# Interface mutations in a minibinder against an M67 family peptidase

The binder covered a surface of the target, an M67 family peptidase from a Nitrososphaeria archaeon, formed by helical stretches and neighbouring loops that mix aromatic, aliphatic and charged side chains. All structures and outcomes described here were computational predictions, and none was measured in a laboratory.

Target sequence: MVLKIKNEDLKKIINHCLESSPEECCGLLIGKKIQHEVIIERVKITKNIYPYDKRVGYVVDPLEYLEAEKEAEKEGLEVVGVYHSHIGSQPSPSMRDLEQAIPGYIYLILSVSYNLTFRAWIIEEEKKTFREEKIEII

Starting binder, 88 residues: FKVKLSLDGYELEIEFPDDTPDEEVFEELEEKFLELAEETGNKKWRRYAEVVRKVAKHPELMEGFRVILKNNKSLEKQFKLLASAFNR

Predicted starting complex, target first:
């Protein structure tokens, strides 16, 4: 499966995560799934309302999530994934990310450290494995 | 208002008077989830009880969650997202 995202949307995500550092940032990926592709039509920046140390965790604002779902539905789209950052660690999902996972969602993880790197992941319906997905910038 | 929630094939519906204080709503939900955990043997209900208890203690979460309790379409997804964040 391939994640397709516009350069301008990817820049928006990167800037959000850099501005939020050293706190983790998060947001929503809105688009559609067609066969073997996940196409991001837009990005919604959200607040990280994790009630503990935000340098090591995130929670997407429930109101912003609800609004994003309602808006996407009106456009014939859906929330197809979540992005968030790791501060100083790899852009790979943790066991906690697996426990938070919604089956079929894309998880775009950005690592903010010496360099900024990112990887896209999907959690399969069985919820026991992560699979890395290719990112195609369009 | 009504709170409707499903988990692993079990459906829960609880009705509250519109003027029920939020703390009482959260307390009753917590109690009900703990009952369901014991009644069904499904520990996921206990995780939902923990979500409600922690939301009630954190104003940033409480304000948003009060609105979500009245919108049942997203409620199950919200509980899944929060349960993972709180069960460590």
């Amino acid at each position: 499966m391939v994640l397709k995202i516009k350069n301008e949307d990817l820049k928006k995500i990167i800037n959000h995560c850099l501005e939020s550092s050293p706190e983790e940032c998060c947001g929503l990926l809105i688009g559609k799934k067609i066969q073997h592709e996940v196409i991001i039509e837009r990005v919604k920046i959200t607040k990280n309302i994790y009630p503990y140390d935000k340098r090591v965790g995130y929670v997407v604002d429930p109101l912003e999530y609800l609004e994003a779902e309602k808006e996407a539905e009106k456009e014939g789209l859906e929330v197809v994934g979540v992005y968030h950052s790791h501060i100083g660690s790899q852009p790979s999902p943790s066991m906690r990310d697996l426990e938070q996972a919604i089956p079929g969602y894309i998880y775009l993880i950005l690592s903010v450290s010496y360099n900024l790197t990112f990887r896209a992941w999907i959690i399969e319906e069985e919820k026991k494995t992560f699979r890395e997905e290719k990112i195609e910038i369009i | 208002f009504k709170v409707k929630l499903s988990l692993d094939g079990y459906e829960l519906e609880i009705e509250f008077p519109d003027d029920t204080p939020d703390e009482e709503v959260f307390e009753e939900l917590e109690e009900k989830f703990l009952e369901l955990a014991e009644e069904t043997g499904n520990k996921k209900w206990r995780r939902y009880a923990e979500v409600v208890r922690k939301v009630a203690k954190h104003p940033e979460l409480m304000e948003g969650f009060r609105v979500i309790l009245k919108n049942n379409k997203s409620l199950e997804k919200q509980f899944k997202l929060l349960a993972s964040a709180f069960n460590r």

The starting design could not be placed on the target with confidence. Each variant was made from, and compared with, the template, meaning the best design up to that point. All mutations were in the binder.

## Helix 4 and the surrounding positions

Lys80→Arg, in helix 4, was predicted to improve binding greatly. The design now had a defined position, with Arg80 hydrogen-bonded to the backbone of target Ala101 and lying against target Ile102. Arginine's flat guanidinium group offers more hydrogen-bond donors than lysine's amine, which may have helped it anchor to this loop. This variant became the template.

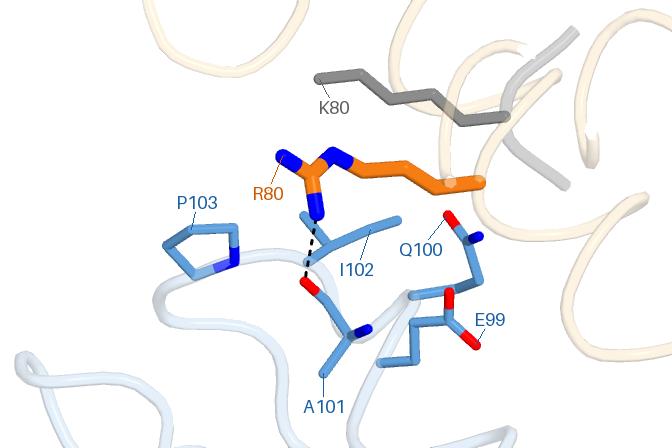
Lys80→Arg near target Gln100, Ala101 and Ile102, with the old side chain gray, the new one orange and target residues blue. Throughout, dashed lines are the polar contacts of just the one model drawn; a bond that most other predictions lack is treated as absent in the text.

Gln78→Met, Ala83→Trp and Asn87→Asp together were predicted to impair binding severely, and no reliable complex remained. In the template, Gln78 hydrogen-bonded to the backbone of target Pro62, Ala83 rested against target Gln100, and Asn87 touched target Arg96. Methionine cannot donate that bond and tryptophan may have been too large, but the effects could not be separated.

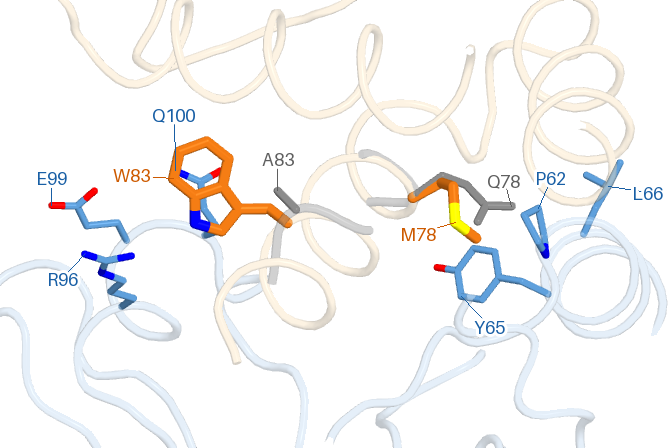
Gln78→Met and Ala83→Trp, with target Pro62, Tyr65 and Gln100.

Combining Glu60→Asp, Leu81→His and Phe86→Leu also sharply impaired predicted binding and left the placement uncertain. Glu60 had only grazed target Ile49, whereas Leu81 had sat against target Tyr65 and Ile102, and Phe86 against target Tyr50, Pro51, Tyr52 and Val59. A polar histidine between hydrophobic partners was one plausible cause.

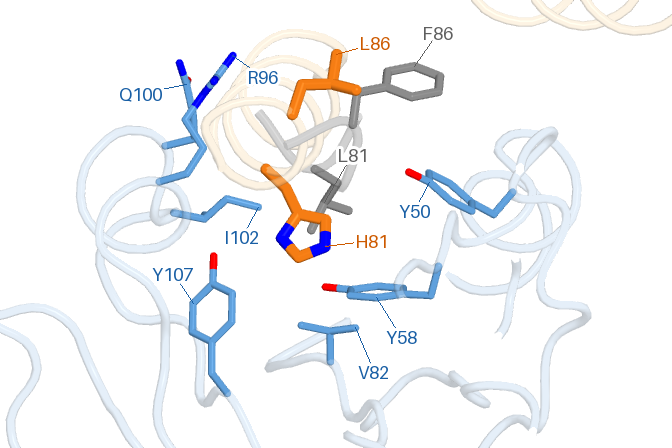
Leu81→His and Phe86→Leu, overlaid on the template's pose, near target Tyr50, Tyr58, Val82 and Ile102.

Glu27→Lys, in helix 1, left predicted binding essentially unchanged. Neither side chain made a persistent contact with the target, which probably explained why the charge reversal was tolerated.

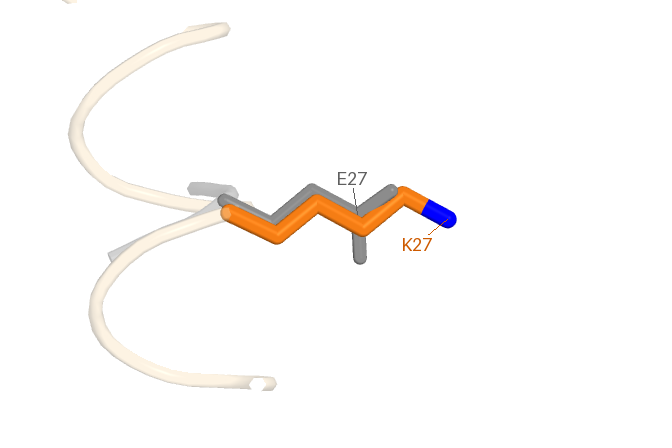
Glu27→Lys, with no target residue near enough to be drawn.

A large predicted loss of binding followed Lys43→Asn, His58→Tyr and Arg80→Thr, and the binder no longer had a dependable position. Lys43 had only brushed target Glu99, while His58 had lain against target Pro51 and Tyr52 and hydrogen-bonded to the latter. Threonine was probably too short to replace Arg80 at the target backbone, although the other mutations may have contributed.

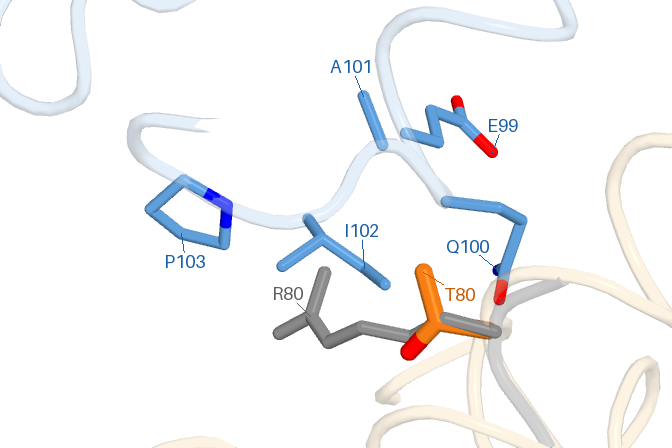
Arg80→Thr beside target Gln100, Ala101 and Ile102.

## The interface rim and the binder's C-terminal end

Lys44→Arg, in helix 2, was predicted to impair binding. Lys44 had leaned against target Glu99, and arginine instead hydrogen-bonded to that residue's backbone. The contacts did not explain the decline, but an added hydrogen bond evidently did not ensure a better design.

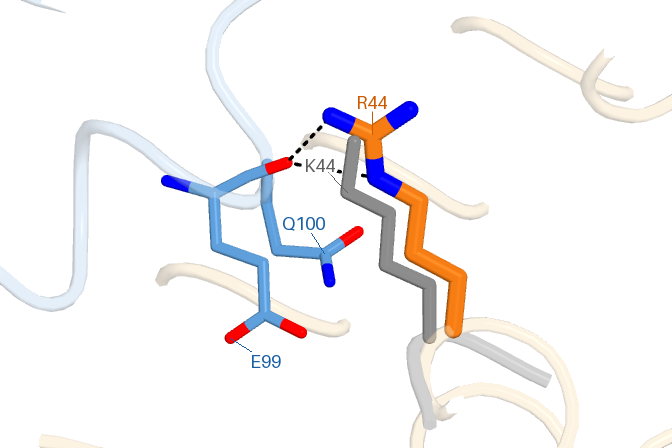
Lys44→Arg near target Glu99 and Gln100.

With Asn71→Gln, in the loop before helix 4, predicted binding stayed about the same. Both amide side chains touched target Leu66, so the extra methylene apparently mattered little.

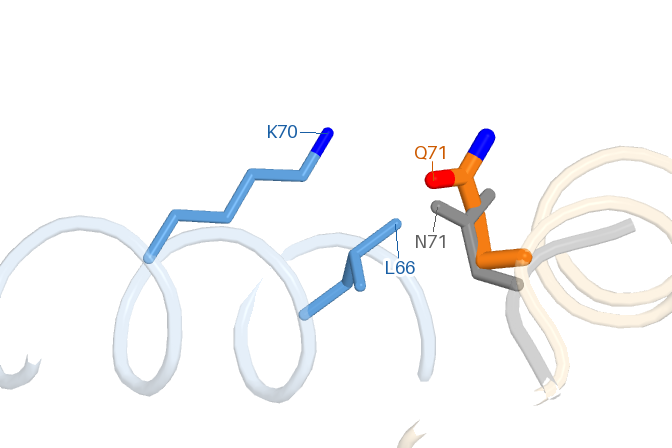
Asn71→Gln next to target Leu66 and Lys70.

The pair Ala83→Trp and Arg88→Trp was predicted to impair binding heavily and gave no trustworthy complex. Arg88 had contacted target Tyr58, hydrogen-bonded to target His86 and formed a salt bridge with target Asp97, which tryptophan cannot do. Crowding of target Gln100 by Trp83 was also possible.

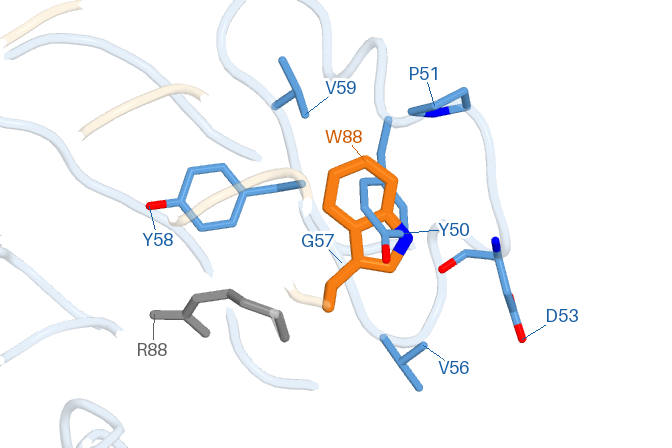
Arg88→Trp, overlaid on the template's pose, near target Tyr50, Tyr58 and Val59.

## Helices 3 and 4 against the target's helical face

Ser74→Val with Ala85→Trp greatly impaired predicted binding. Val74 touched target Tyr65, Leu66 and Glu69 but lacked serine's hydrogen bond to Glu69. Trp85 extended alanine's contact with target Val59 to Tyr58 and Val60, and hydrogen-bonded to Tyr58. Meanwhile, binder Gln78 lost its bond to target Pro62 and binder Lys77 left target Tyr105, suggesting that the added bulk had displaced helix 4.

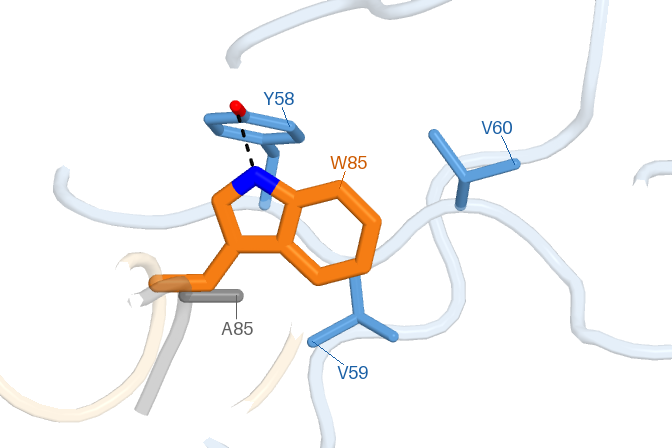
Ala85→Trp against target Tyr58, Val59 and Val60.

Leu81→Phe alone was predicted to impair binding substantially. The ring retained contact with target Ile102 but exchanged Tyr65 for Val82, and binder Gln78 again lost its backbone hydrogen bond. Hydrophobicity was thus not sufficient, and the site seemed to need leucine's size and shape.

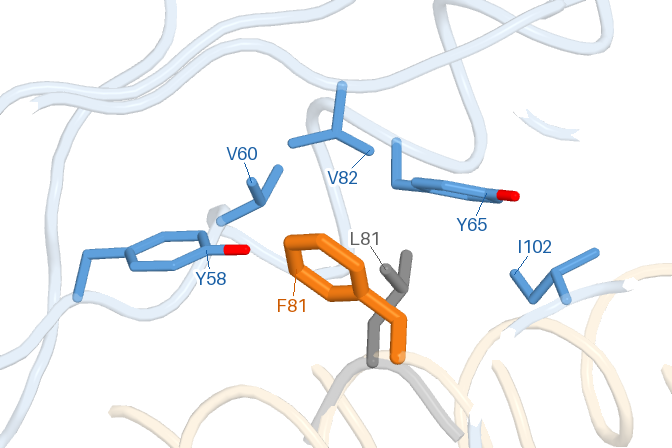
Leu81→Phe among target Tyr65, Val82 and Ile102.

Gly64→Ala and Asn87→Lys made no appreciable difference to predicted binding. In helix 3, alanine turned a marginal contact with target Leu63 into packing against Pro62 and Leu63. Lys87 touched target Arg96, as asparagine had, so the extra contact brought no net benefit in this pairing.

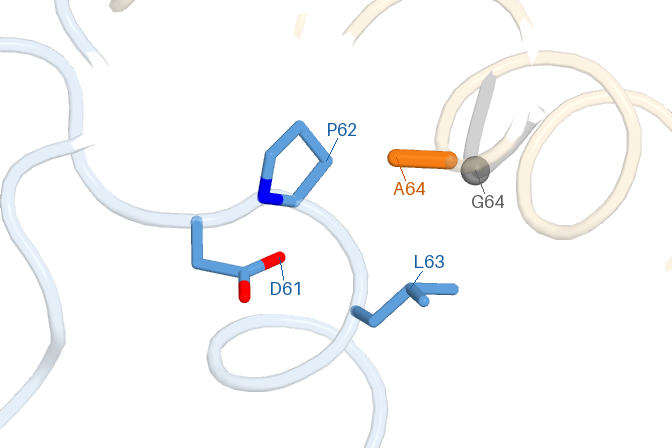
Gly64→Ala near target Pro62 and Leu63.

Predicted binding was strongly impaired by His58→Ser, Gln78→Trp and Arg88→Asn. Ser58 kept target Pro51 but lost Tyr52, and Trp78 stayed against target Pro62 and Tyr65 while its hydrogen bond moved to the Val60 backbone. Asn88 still bonded to target His86 but gave up Tyr58 and the Asp97 salt bridge. Salt bridges from binder Arg47 and Lys73 also vanished, so the damage appeared widely distributed.

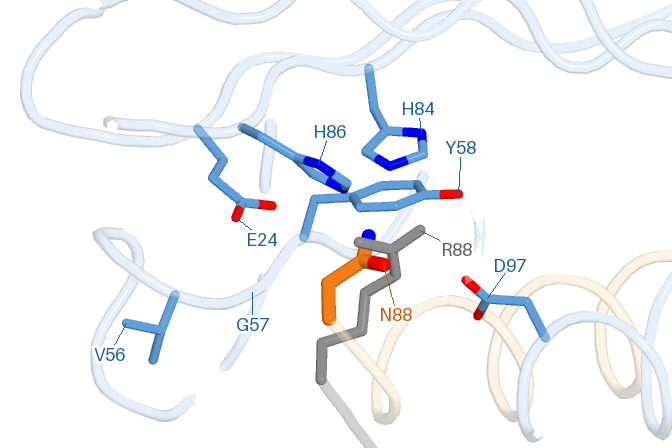
Arg88→Asn near target Tyr58, His86 and Asp97.

## Charged patches and their neighbours

Lys73→Arg with Asn87→Thr was about neutral for predicted binding. Arg73 preserved the salt bridge to target Glu73, added one to Glu69 and touched target Leu66 and Lys70, while Thr87 drew back from target Arg96. Either the changes offset each other or these contacts contributed little.

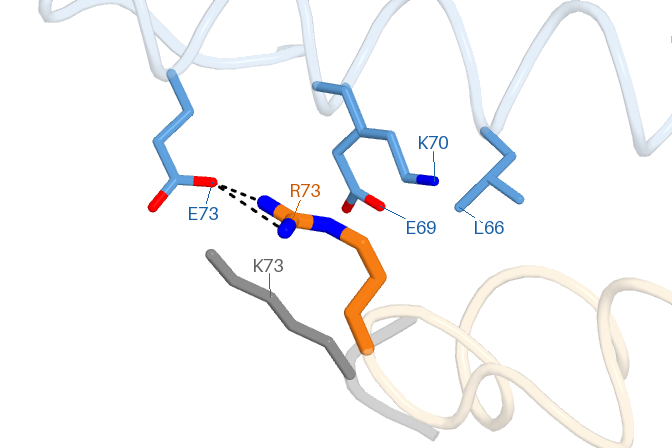
Lys73→Arg with target Leu66, Glu69, Lys70 and Glu73.

Arg47→Asp and Ser84→Ala were together predicted to improve binding. Arg47, in helix 2, had paired with target Glu99 while lying near the like-charged Arg96. Asp47 reversed this, pairing with Arg96 near the like-charged Glu99, and also hydrogen-bonded to target Gln100. Ala84 traded serine's hydrogen bond to target Asp97 for packing against Gln100. Better charge matching or alanine's preference for helices could have explained the gain, and both mutations entered the template.

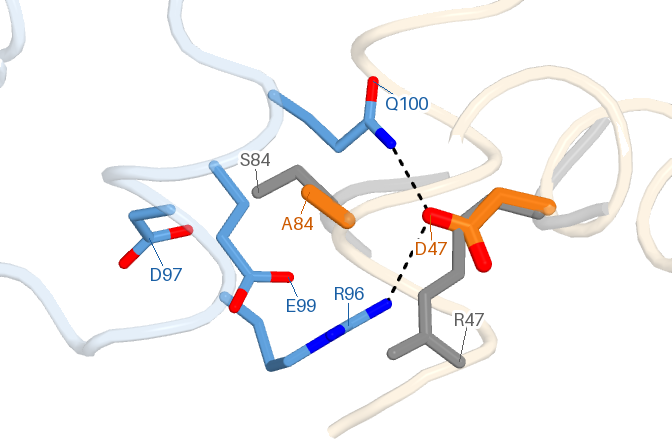
Arg47→Asp and Ser84→Ala near target Arg96, Asp97, Glu99 and Gln100.

On this template, Ser74→Ala with Ala83→Thr was predicted to impair binding severely, leaving no well-defined complex. Alanine removed the hydroxyl that had bonded to target Glu69. Threonine placed a β-branched side chain, less suited to a helix, where Ala83 had met target Gln100. Either could have been responsible.

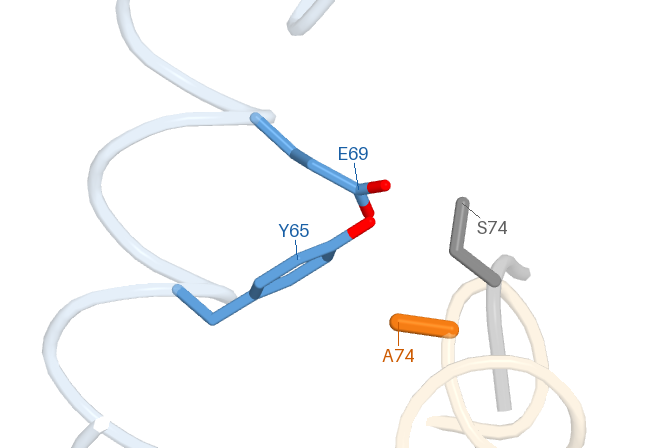
Ser74→Ala near target Tyr65 and Glu69.

The combination of Glu60→Gln, Asn71→Arg and Ala85→Gly greatly impaired predicted binding. Gln60 lost a faint contact with target Pro51, and Arg71 lay closer against target Leu66 but brought positive charge near target Lys70. Gly85, like alanine, only skimmed target Tyr50, Tyr58 and Val59, yet may have loosened the helix. The salt bridge between binder Asp47 and target Arg96 was also lost.

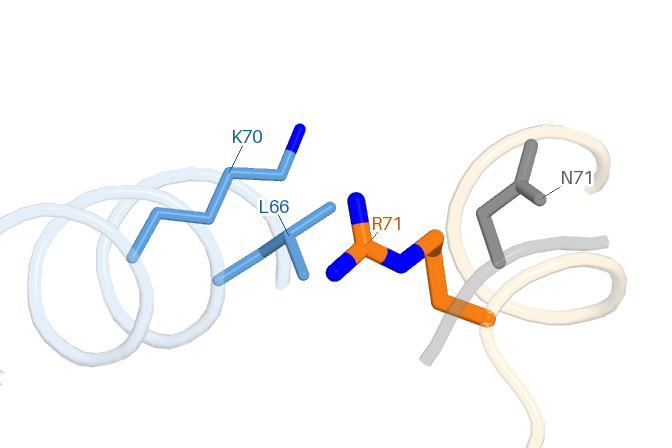
Asn71→Arg beside target Leu66 and Lys70.

For Lys54→Ser, Arg80→Tyr and Ala84→Arg, the prediction was a severe impairment of binding, with no credible placement. Lys54 had made only slight contact with target Tyr52. The likelier causes were the loss of Arg80's hold on the target's Ala101 backbone and the replacement of compact Ala84 by a long side chain beside target Gln100.

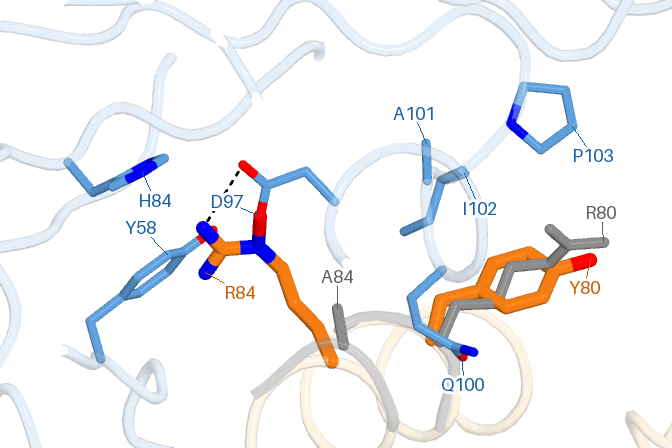
Arg80→Tyr and Ala84→Arg near target Asp97, Gln100, Ala101 and Ile102.

## The two ends of helix 4

Asn71→His, Ser74→Thr and Phe86→Leu were jointly predicted to improve binding. His71 sat more firmly against target Leu66 than asparagine had and hydrogen-bonded to target Lys70. Thr74 kept the bond to target Glu69 and added contact with Leu66, consistent with its having both a hydroxyl and a methyl group. Leu86 retained target Tyr50, Pro51 and Val59 but not Tyr52, and binder Arg88 lost a salt bridge to target Glu24.

No single mutation could be credited, and all three joined the template. The tolerance of Leu86 here suggested that it had not been the main problem when combined with Asp60 and His81.

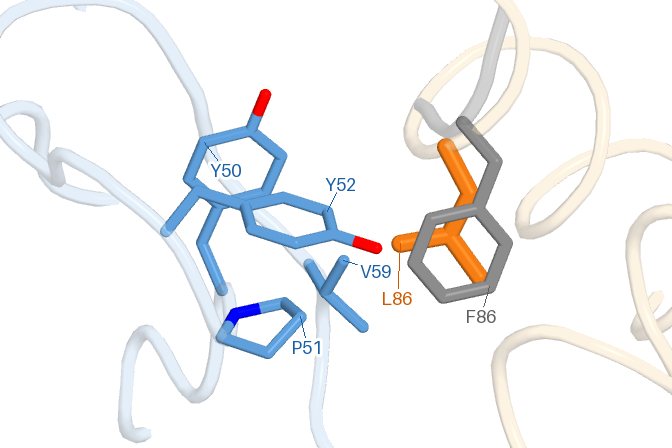
Phe86→Leu against target Tyr50, Pro51, Tyr52 and Val59.

Leu81→Gln, Ala85→Val and Leu86→Ile were predicted to impair binding greatly, and the binder adopted a different pose. Gln81 left target Tyr65 and Ile102 for Leu63. Val85 moved from the edge of the target's Tyr50–Val59 patch to Leu63, Leu66 and Glu67, and Ile86 moved from that patch to Leu66. A polar residue at 81 and adjacent β-branched residues probably suited the earlier arrangement poorly.

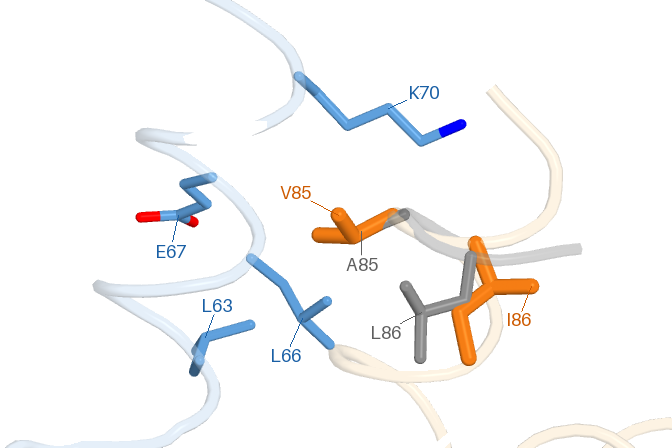
Ala85→Val and Leu86→Ile, with the template overlaid on the new pose, near target Leu63, Leu66, Glu67 and Lys70.

## The final interface

The best design carried Arg47→Asp, Asn71→His, Ser74→Thr, Lys80→Arg, Ser84→Ala and Phe86→Leu. It was predicted to bind far better than the starting design, with a confidently modelled interface.

Final sequence: FKVKLSLDGYELEIEFPDDTPDEEVFEELEEKFLELAEETGNKKWRDYAEVVRKVAKHPELMEGFRVILKHNKTLEKQFRLLAAALNR

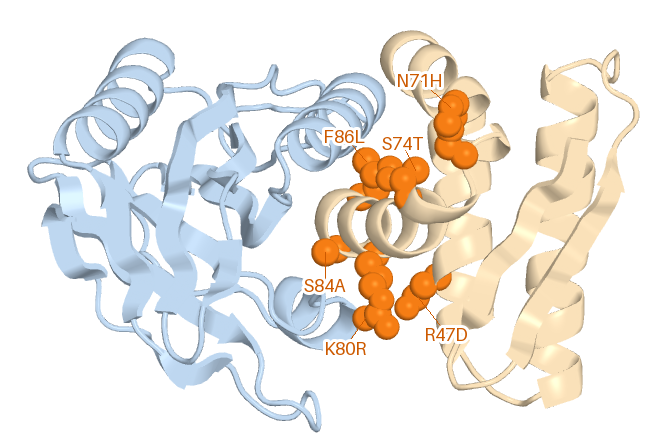
The final complex, with the target pale blue, the binder pale orange and side chains that differ from the start as orange spheres.

The predictions favored an interface carried by binder helix 4. Single mutations gave the clearest evidence, supporting arginine at 80 for the target's Ala101 backbone and leucine at 81 between target Tyr65 and Ile102. Combined mutations pointed, less certainly, to glutamine at 78 for the target's Pro62 backbone, a small hydroxyl-bearing residue at 74 for target Glu69, alanine at 83 to 85, and a hydrophobic residue such as leucine at 86 for target Tyr50, Pro51 and Val59.

Around this helix, the favored design placed Asp47 against target Arg96, His58 against target Tyr52 and His71 against target Lys70, and kept Arg88. Binder Leu61, Val67 and Ile68 supplied further hydrophobic contact, although they were never varied. The predictions disfavored arginine at 44 and phenylalanine at 81. With less certainty, they argued against polar residues at 81, bulky residues at 83 to 85, positive charge at 71, and giving up the hydrogen bonds made from positions 74, 78 and 80.